The target was a DUF4065 domain-containing protein from Lactobacillaceae.

Target sequence: MDNRNYSWDPNAVANYIVDYANENGKTLTNLKLQKVLYFLQAAFLVEHDSTLMDIKFSRWQYGPVSRDVYYNFNDRGALPIKEKTSVLNMENFSFSVPTLEKVPNDVEGDLNRYIDSLLAFSASDLVKATHSQALWADYQDDIAKHMAPEYTDEEIRNYFNNHKEDRIWI

Starting binder sequence: MITPEIQKILKEIYKSIEELSFEVDDDYMPEAAAENDDIDDDEIEILKIEHNELVFAKILLFKIIKYLKSL

Predicted starting complex, target first:
Amino acid sequence: MDNRNYSWDPNAVANYIVDYANENGKTLTNLKLQKVLYFLQAAFLVEHDSTLMDIKFSRWQYGPVSRDVYYNFNDRGALPIKEKTSVLNMENFSFSVPTLEKVPNDVEGDLNRYIDSLLAFSASDLVKATHSQALWADYQDDIAKHMAPEYTDEEIRNYFNNHKEDRIWI
Amino acid sequence: MITPEIQKILKEIYKSIEELSFEVDDDYMPEAAAENDDIDDDEIEILKIEHNELVFAKILLFKIIKYLKSL
């Protein structure tokens, strides 16, 4: 069994998804991107016994959101994402384009397969899928009050271990 | 060249824009909010304006940072 644990930069993974969607003629918005990131993390937690990303998901009105990735793409509004994002480093005030590097071939193959499956869904379908999960639905009152805690990796892993029918990345 | 005093101001502005953007966009993700029947049209328009103003503020901040770095 491969015991390697992955913890890639979520902005680099997001930019990878942008390139992948553009190369394959798939429409990607910031809303859809957030849901794809969530399901990718879930896929790695249950299929690889590892995170994919060093990421935290907030419980927002329209499902799970990585606030950092969301903010880096919010200048696109509702429009399709056509270009990768630059990220500001607040320690040295430099801009860079985060890029996913040194991914083992087997991991990249699985990543691409999951992305293909997820990109076949509309943003609306992905939002509905996340709203149907107890992980989100049990927190509706706290979400409305802007008081819901972030998802934990353990919560996500446990949910998809117990609800294999919800593994839409297959 | 960015002095420590200006760096502190830029960080404070960036953090303020970021925090306000999350407060607005928790309720208004542009693509999704347009389809939410629970929000009336006037409220959606206010959230849209606030979202756009904060995005513009971020873009302006980034332009200022790039200019200052080029000096």

Nothing was tested at the bench, so all structures and effects on binding are computed predictions.

## Mutant 1

With binder lysine 69 changed to asparagine, predicted binding was essentially unchanged from the template, the best design so far. Lys69, in helix 2, had rested against target Phe93 and hydrogen-bonded to the backbone of target Asn92. Asn69 bonded to the Phe93 backbone instead, suggesting that a shorter polar side chain could also serve this edge. The template kept Lys69.

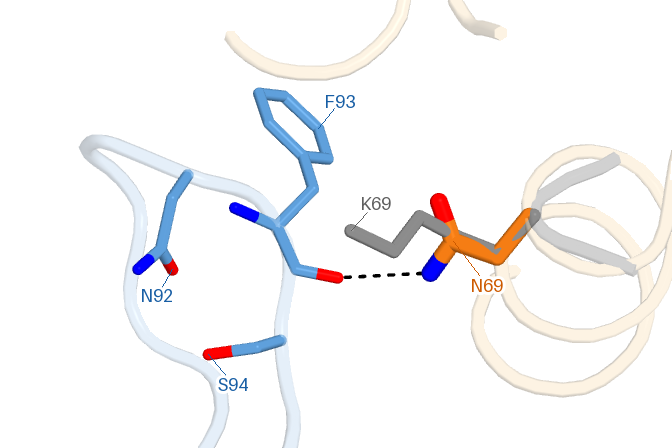
Lysine 69 to asparagine beside target Asn92, Phe93 and Ser94, with the old side chain gray, the new one orange and target residues blue. The close-ups each come from a single predicted structure, whose polar contacts are dashed; the description keeps to bonds found in a majority of the models.

## Mutant 2

The mutation of glutamate 31 to histidine, in the binder's loop, largely spared predicted affinity. Glu31 had hydrogen-bonded to target Thr29 and touched target Thr29, Leu31 and Ala78. His31 stayed against the latter two and bonded to the Leu31 backbone, perhaps compensating for leaving Thr29. Binder Asn36 also lost hold of target Tyr62. The mutation was not retained.

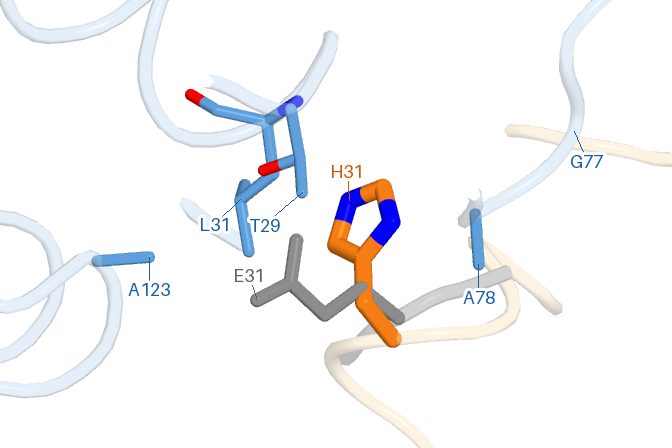
Glutamate 31 to histidine near target Thr29, Leu31 and Ala78.

## Mutant 3

For lysine 58 to tryptophan with isoleucine 65 to methionine, both in helix 2, modelled binding deteriorated sharply. Lys58 had hydrogen-bonded to target Asn74 and the backbone of target Tyr71. Trp58 lay against Tyr71, Asn74 and Asp75 without those bonds, while binder Tyr14 and Phe22 lost their packing on Tyr71. Met65 kept the isoleucine's target partners, Leu88, Phe93 and Phe95. Losing the lysine's amine was a plausible cause, but the mutations were not tested apart. Both were discarded.

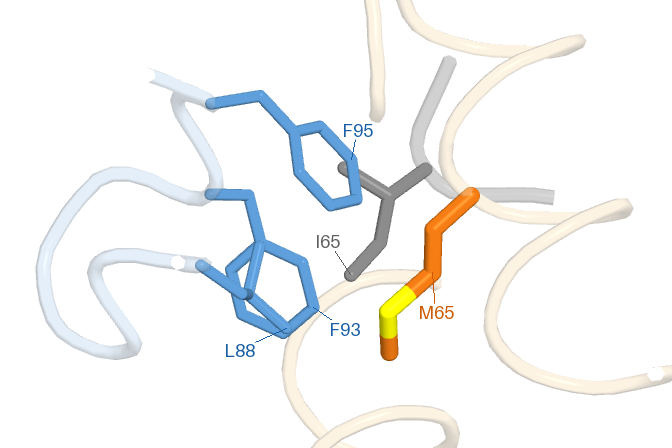
Isoleucine 65 to methionine among target Leu88, Phe93 and Phe95.

## Mutant 4

After asparagine 36 to aspartate and lysine 58 to isoleucine, the binder showed a large loss in predicted affinity. No reliable bound structure emerged, so the new contacts were unknown. In the template, loop residue Asn36 had hydrogen-bonded to target Tyr62, and Lys58 to target Tyr71 and Asn74. An isoleucine side chain cannot make such bonds, although the aspartate's added charge might also have mattered. The template stood.

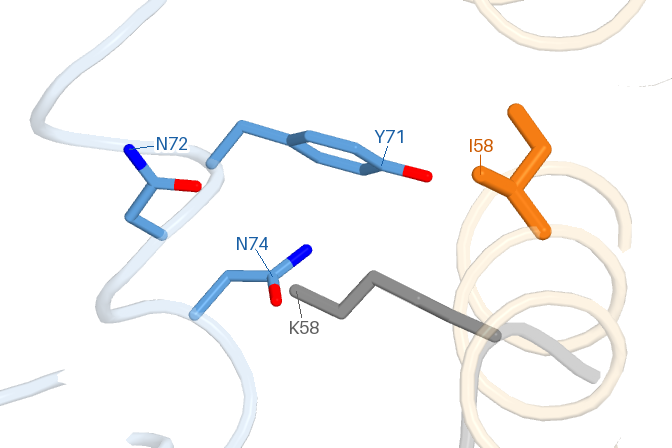
Lysine 58 to isoleucine, laid onto the template's pose, near target Tyr71, Asn72 and Asn74.

## Mutant 5

Tyrosine 28 to valine was a predicted loss for binding. This loop tyrosine had only grazed target Tyr70, and the valine only grazed target Tyr62. The larger changes lay nearby: binder Met29 and Asn36 stopped packing against target Tyr62, and binder Pro30 left target Ala78. Tyr28 may therefore have helped shape the loop for its neighbors, and it was kept.

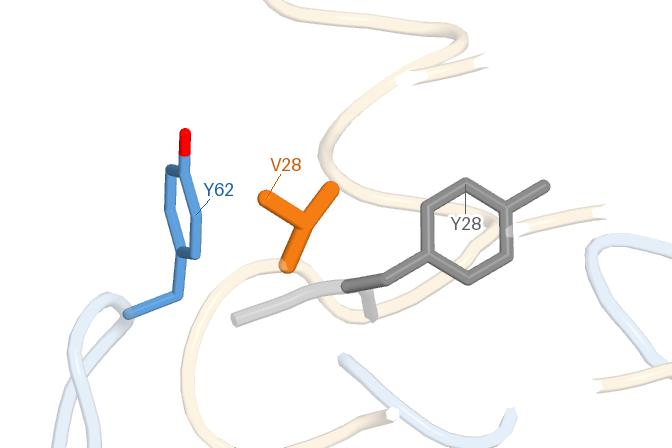
Tyrosine 28 to valine beside target Tyr62.

## Mutant 6

With proline 30 to glutamine and valine 55 to methionine, predicted binding weakened relative to the template. Pro30 had sat against target Gly77 and Ala78, whereas Gln30 met target Tyr62. Binder Asp27 and Glu31 lost their hydrogen bonds to target His146 and Thr29, respectively. In helix 2, Met55 covered target Asn74 and Asp75 as the valine had. Removing the rigid proline may have rearranged the loop, though the methionine could not be excluded. Neither was kept.

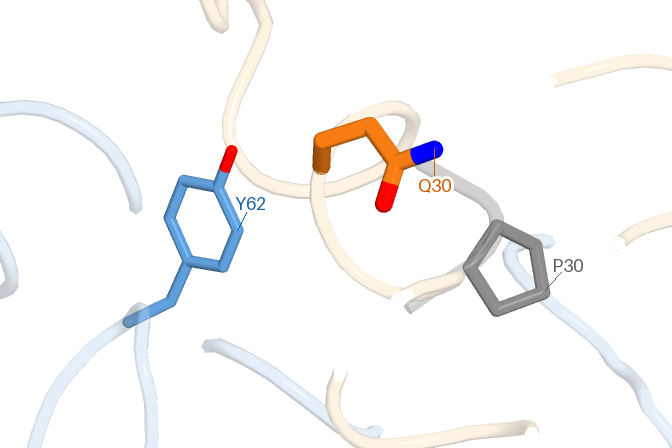
Proline 30 to glutamine near target Tyr62, with the old binder laid onto the new pose.

## Mutant 7

The mutation of tyrosine 14 to phenylalanine, in helix 1, left computed affinity about the same. Both rings nestled against target Tyr71, Leu88 and Met90, so this mostly hydrophobic patch apparently had little use for the hydroxyl. Binder Asn36 again slipped off target Tyr62 without evident cost. The template retained Tyr14.

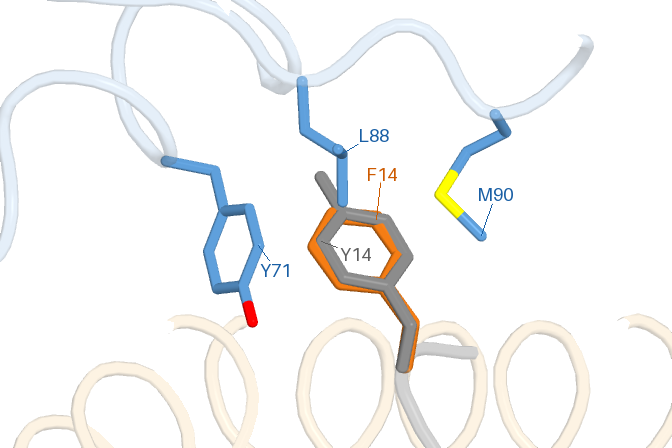
Tyrosine 14 to phenylalanine against target Tyr71, Leu88 and Met90.

## Mutant 8

For leucine 10 to lysine with alanine 33 to serine, predicted binding fell steeply, and the complex could not be modelled with confidence. Leu10, in helix 1, had pressed against target Phe93, while Ala33, in the loop, had merely brushed target Tyr62. Placing a charge at a hydrophobic contact seemed the likelier fault, but this remained an inference. Both mutations were dropped.

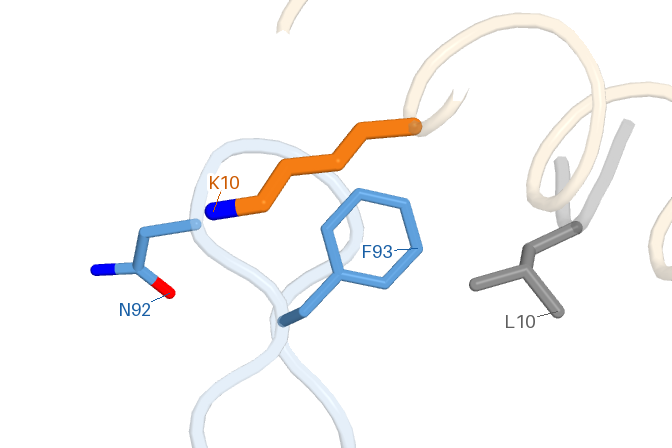
Leucine 10 to lysine, laid onto the template's pose, beside target Asn92 and Phe93.

## Mutant 9

After aspartate 26 to asparagine, the binder showed a gain in predicted affinity over the template. Asp26, near the end of helix 1, had lain against target Trp60 and His146 and hydrogen-bonded to the histidine. Asn26 preserved these contacts, added a bond to the backbone of target Ile143, and paired its own backbone with that of target Gln61. Binder Glu23 also gained a hydrogen bond to His146, and binder Asp27 settled against it.

Unlike a carboxylate, an amide can donate a hydrogen bond to a backbone carbonyl, which probably suited Ile143. Removing one charge from an acidic stretch of the binder may also have helped. This mutant became the template.

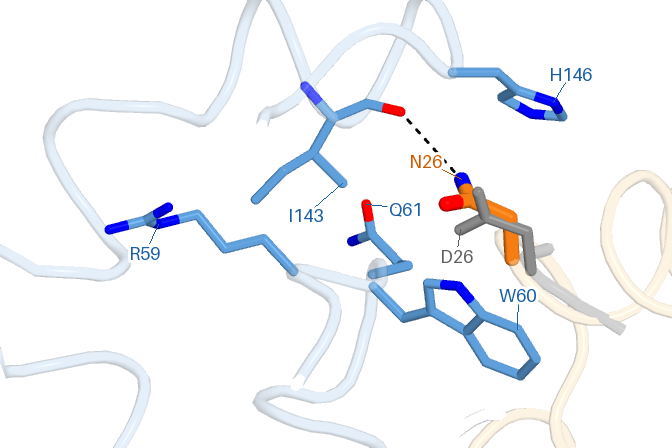
Aspartate 26 to asparagine among target Trp60, Gln61, Ile143 and His146.

## Mutant 10

Phenylalanine 22 to histidine with glutamate 31 to aspartate was a loss for modelled binding. In helix 1, Phe22 had spanned target Trp60, Arg67 and Tyr71. The smaller, more polar His22 no longer reached Tyr71, although binder Ile17 now touched that ring. Asp31 reproduced the glutamate's contacts, including the bond to target Thr29. Since position 31 had also tolerated histidine, suspicion fell mainly on position 22. The template was unchanged.

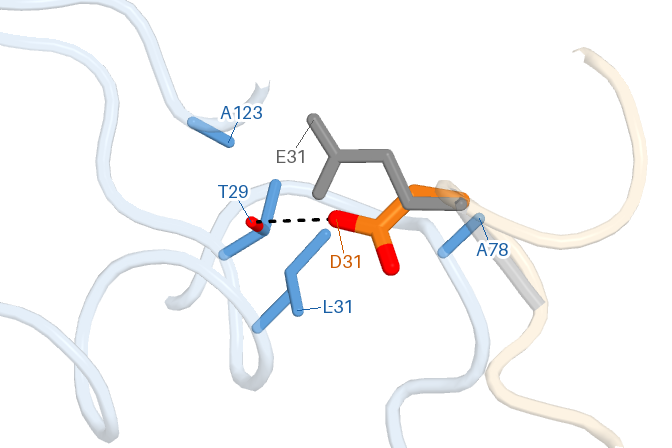
Glutamate 31 to aspartate near target Thr29, Leu31 and Ala78.

## Mutant 11

With alanine 32 to histidine and phenylalanine 62 to isoleucine, predicted binding was weaker. Binder Phe62, in helix 2, had bridged target Leu88 and Phe95, but Ile62 reached only Phe95. His32 touched target Leu31 and Tyr62 as the alanine had, yet its loop neighbors Met29 and Glu31 lost contact with target Val65 and Ala78, respectively. Either poorer hydrophobic coverage or a crowded loop could have been responsible. Neither mutation was carried forward.

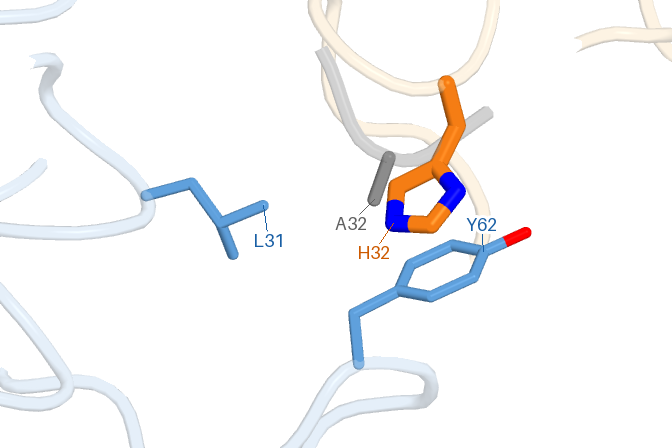
Alanine 32 to histidine beside target Leu31 and Tyr62.

## Mutant 12

The mutations serine 21 to lysine and isoleucine 65 to leucine severely compromised predicted affinity. Lys21, in helix 1, met target Tyr71 as the serine had, but binder Tyr14 and Phe22 lost that ring, and binder Asp25 lost its hydrogen bond to target Tyr70. Leu65 touched target Leu88 and Phe93, where Ile65 in this template touched only Phe93. The long lysine may have disturbed the fit around Tyr71, though its effect was not isolated. Both were set aside.

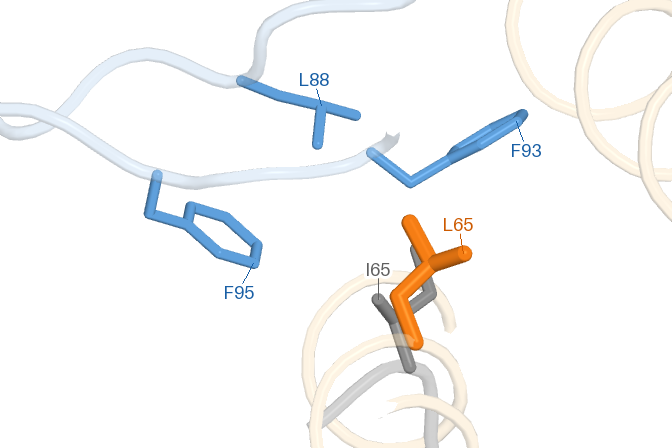
Isoleucine 65 to leucine among target Leu88, Phe93 and Phe95.

## Mutant 13

For glutamate 18 to arginine with phenylalanine 62 to tyrosine, predicted binding improved. Glu18, in helix 1, had rested on target Tyr71 and hydrogen-bonded to it through its own backbone. Arg18 gave up that bond but stayed on the ring and formed a salt bridge with target Asp68. Binder Tyr62 preserved the phenylalanine's contacts with target Leu88 and Phe95, while binder Tyr14 lost touch with Tyr71.

Reversing the charge near an acidic target residue was the most evident explanation, but the new tyrosine could also have contributed. Both mutations joined Asn26 in the template.

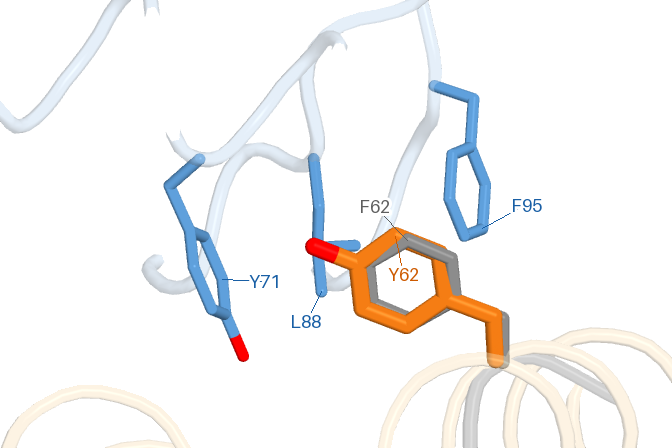
Phenylalanine 62 to tyrosine near target Tyr71, Leu88 and Phe95.

## Mutant 14

After isoleucine 17 to tyrosine and valine 55 to phenylalanine, the binder showed a large drop in computed affinity. Ile17, in helix 1, had scarcely reached target Tyr71, whereas Tyr17 hydrogen-bonded to target Asn74. Phe55 kept the valine's contacts with target Asn74 and Asp75. Elsewhere, binder Arg18 came close to the like-charged target Arg67, and binder Tyr14, Phe22 and Asp25 lost interactions with target Leu88, Tyr71 and Tyr70, respectively. The added bulk may have shifted helix 1. The template was retained.

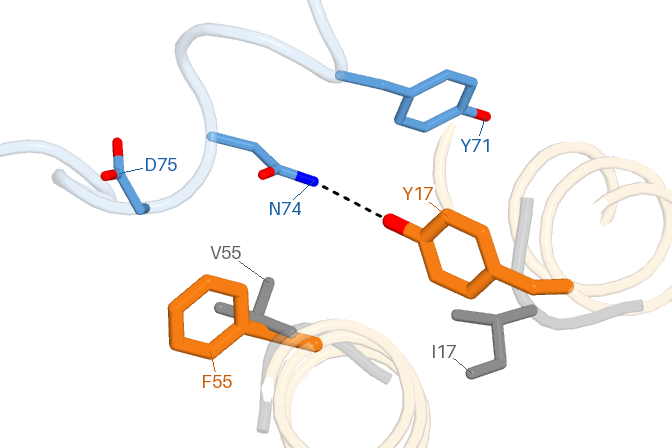
Isoleucine 17 to tyrosine and valine 55 to phenylalanine near target Tyr71, Asn74 and Asp75.

## Mutant 15

Aspartate 27 to tyrosine with lysine 58 to leucine was a predicted setback for binding. At the end of helix 1, Tyr27 traded the aspartate's hydrogen bond to target His146 for one to the backbone of target Ala144, and binder Asn26 lost its bond to target Ile143. Leu58 touched target Tyr71, Asn74 and Asp75 without the lysine's hydrogen bonds. Extra packing apparently could not replace the polar contacts lost at one or both sites. Neither mutation was adopted.

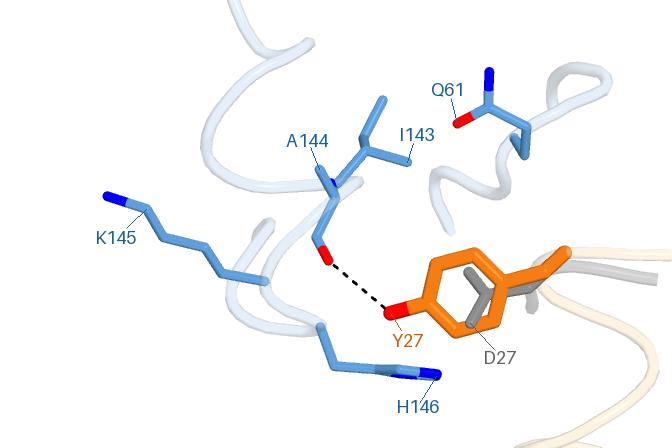
Aspartate 27 to tyrosine beside target Ile143, Ala144 and His146.

## Mutant 16

With asparagine 36 changed to histidine, predicted binding was about level with the template. Asn36 had touched and hydrogen-bonded to target Tyr62, while His36 made no lasting contact with the target. That interaction thus seemed dispensable, which also pointed toward the loss of Lys58 as the problem in mutant 4, though aspartate was never tried alone. Asn36 stayed.

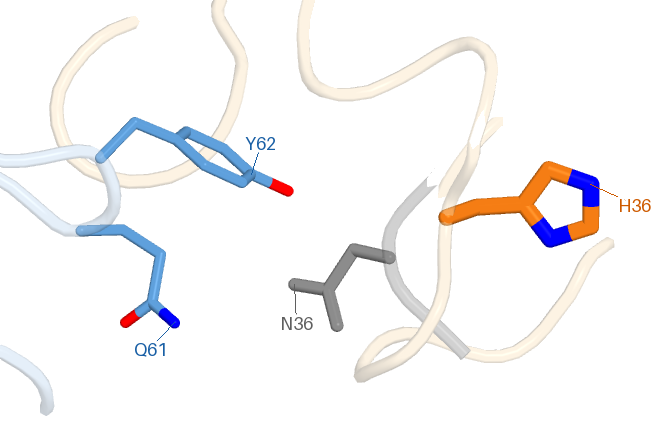
Asparagine 36 to histidine near target Gln61 and Tyr62.

## Mutant 17

The binder mutations tyrosine 28 to methionine and tyrosine 62 to arginine reduced predicted affinity. Arg62 still lay against target Leu88 and Phe95 and bonded to the backbone of target Ser86, but brought a charge to a hydrophobic patch. Met28 packed against target Tyr62, which Tyr28 had only skimmed. Binder Met29 lost that contact, as in mutant 5, and binder Asn26 lost its bonds to target Ile143 and His146. Either mutation might have been responsible, and neither was kept.

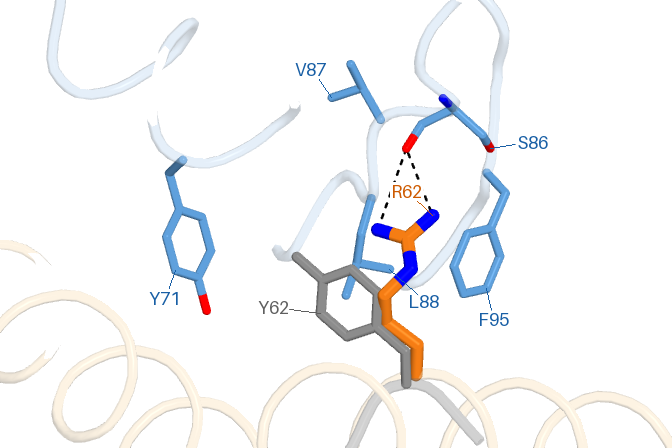
Binder tyrosine 62 to arginine near target Ser86, Leu88 and Phe95.

## The final design and the target's preferences

Mutant 13 was the best design overall, carrying glutamate 18 to arginine, aspartate 26 to asparagine and phenylalanine 62 to tyrosine. It was predicted to bind far better than the starting binder, with a confidently modelled interface.

Final binder sequence: MITPEIQKILKEIYKSIRELSFEVDNDYMPEAAAENDDIDDDEIEILKIEHNELVFAKILLYKIIKYLKSL

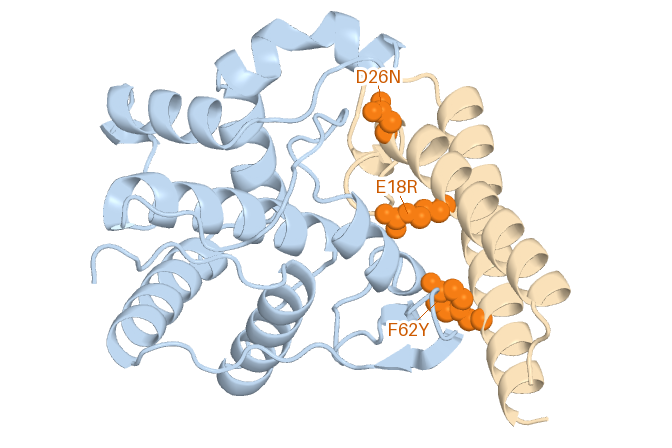
The whole final complex, with the target pale blue, the binder pale orange and side chains that differ from the start as orange spheres.

The predictions favored hydrophobic cover for target Leu88, Met90, Phe93 and Phe95, supplied by binder Leu10, Ile65 and aromatic rings at 14 and 62. Around target Trp60, Tyr70 and Tyr71, they favored binder Phe22, Asp25 and a small residue at 21, with Met29 reaching in from the loop. The preferred polar groups were an amide at binder position 26 for target Ile143 and His146, an arginine at 18 for target Asp68, and a lysine at 58 for target Tyr71 and Asn74. Binder positions 31, 36 and 69 tolerated the polar replacements tried singly.

The predictions argued against replacing binder Tyr28. More tentatively, because the evidence came from paired mutations, they disfavored replacing Pro30, Ile65 or Asp27, putting hydrophobic residues at 58, adding bulk at 17, 21, 32 or 55, and introducing charge at 10 or 62.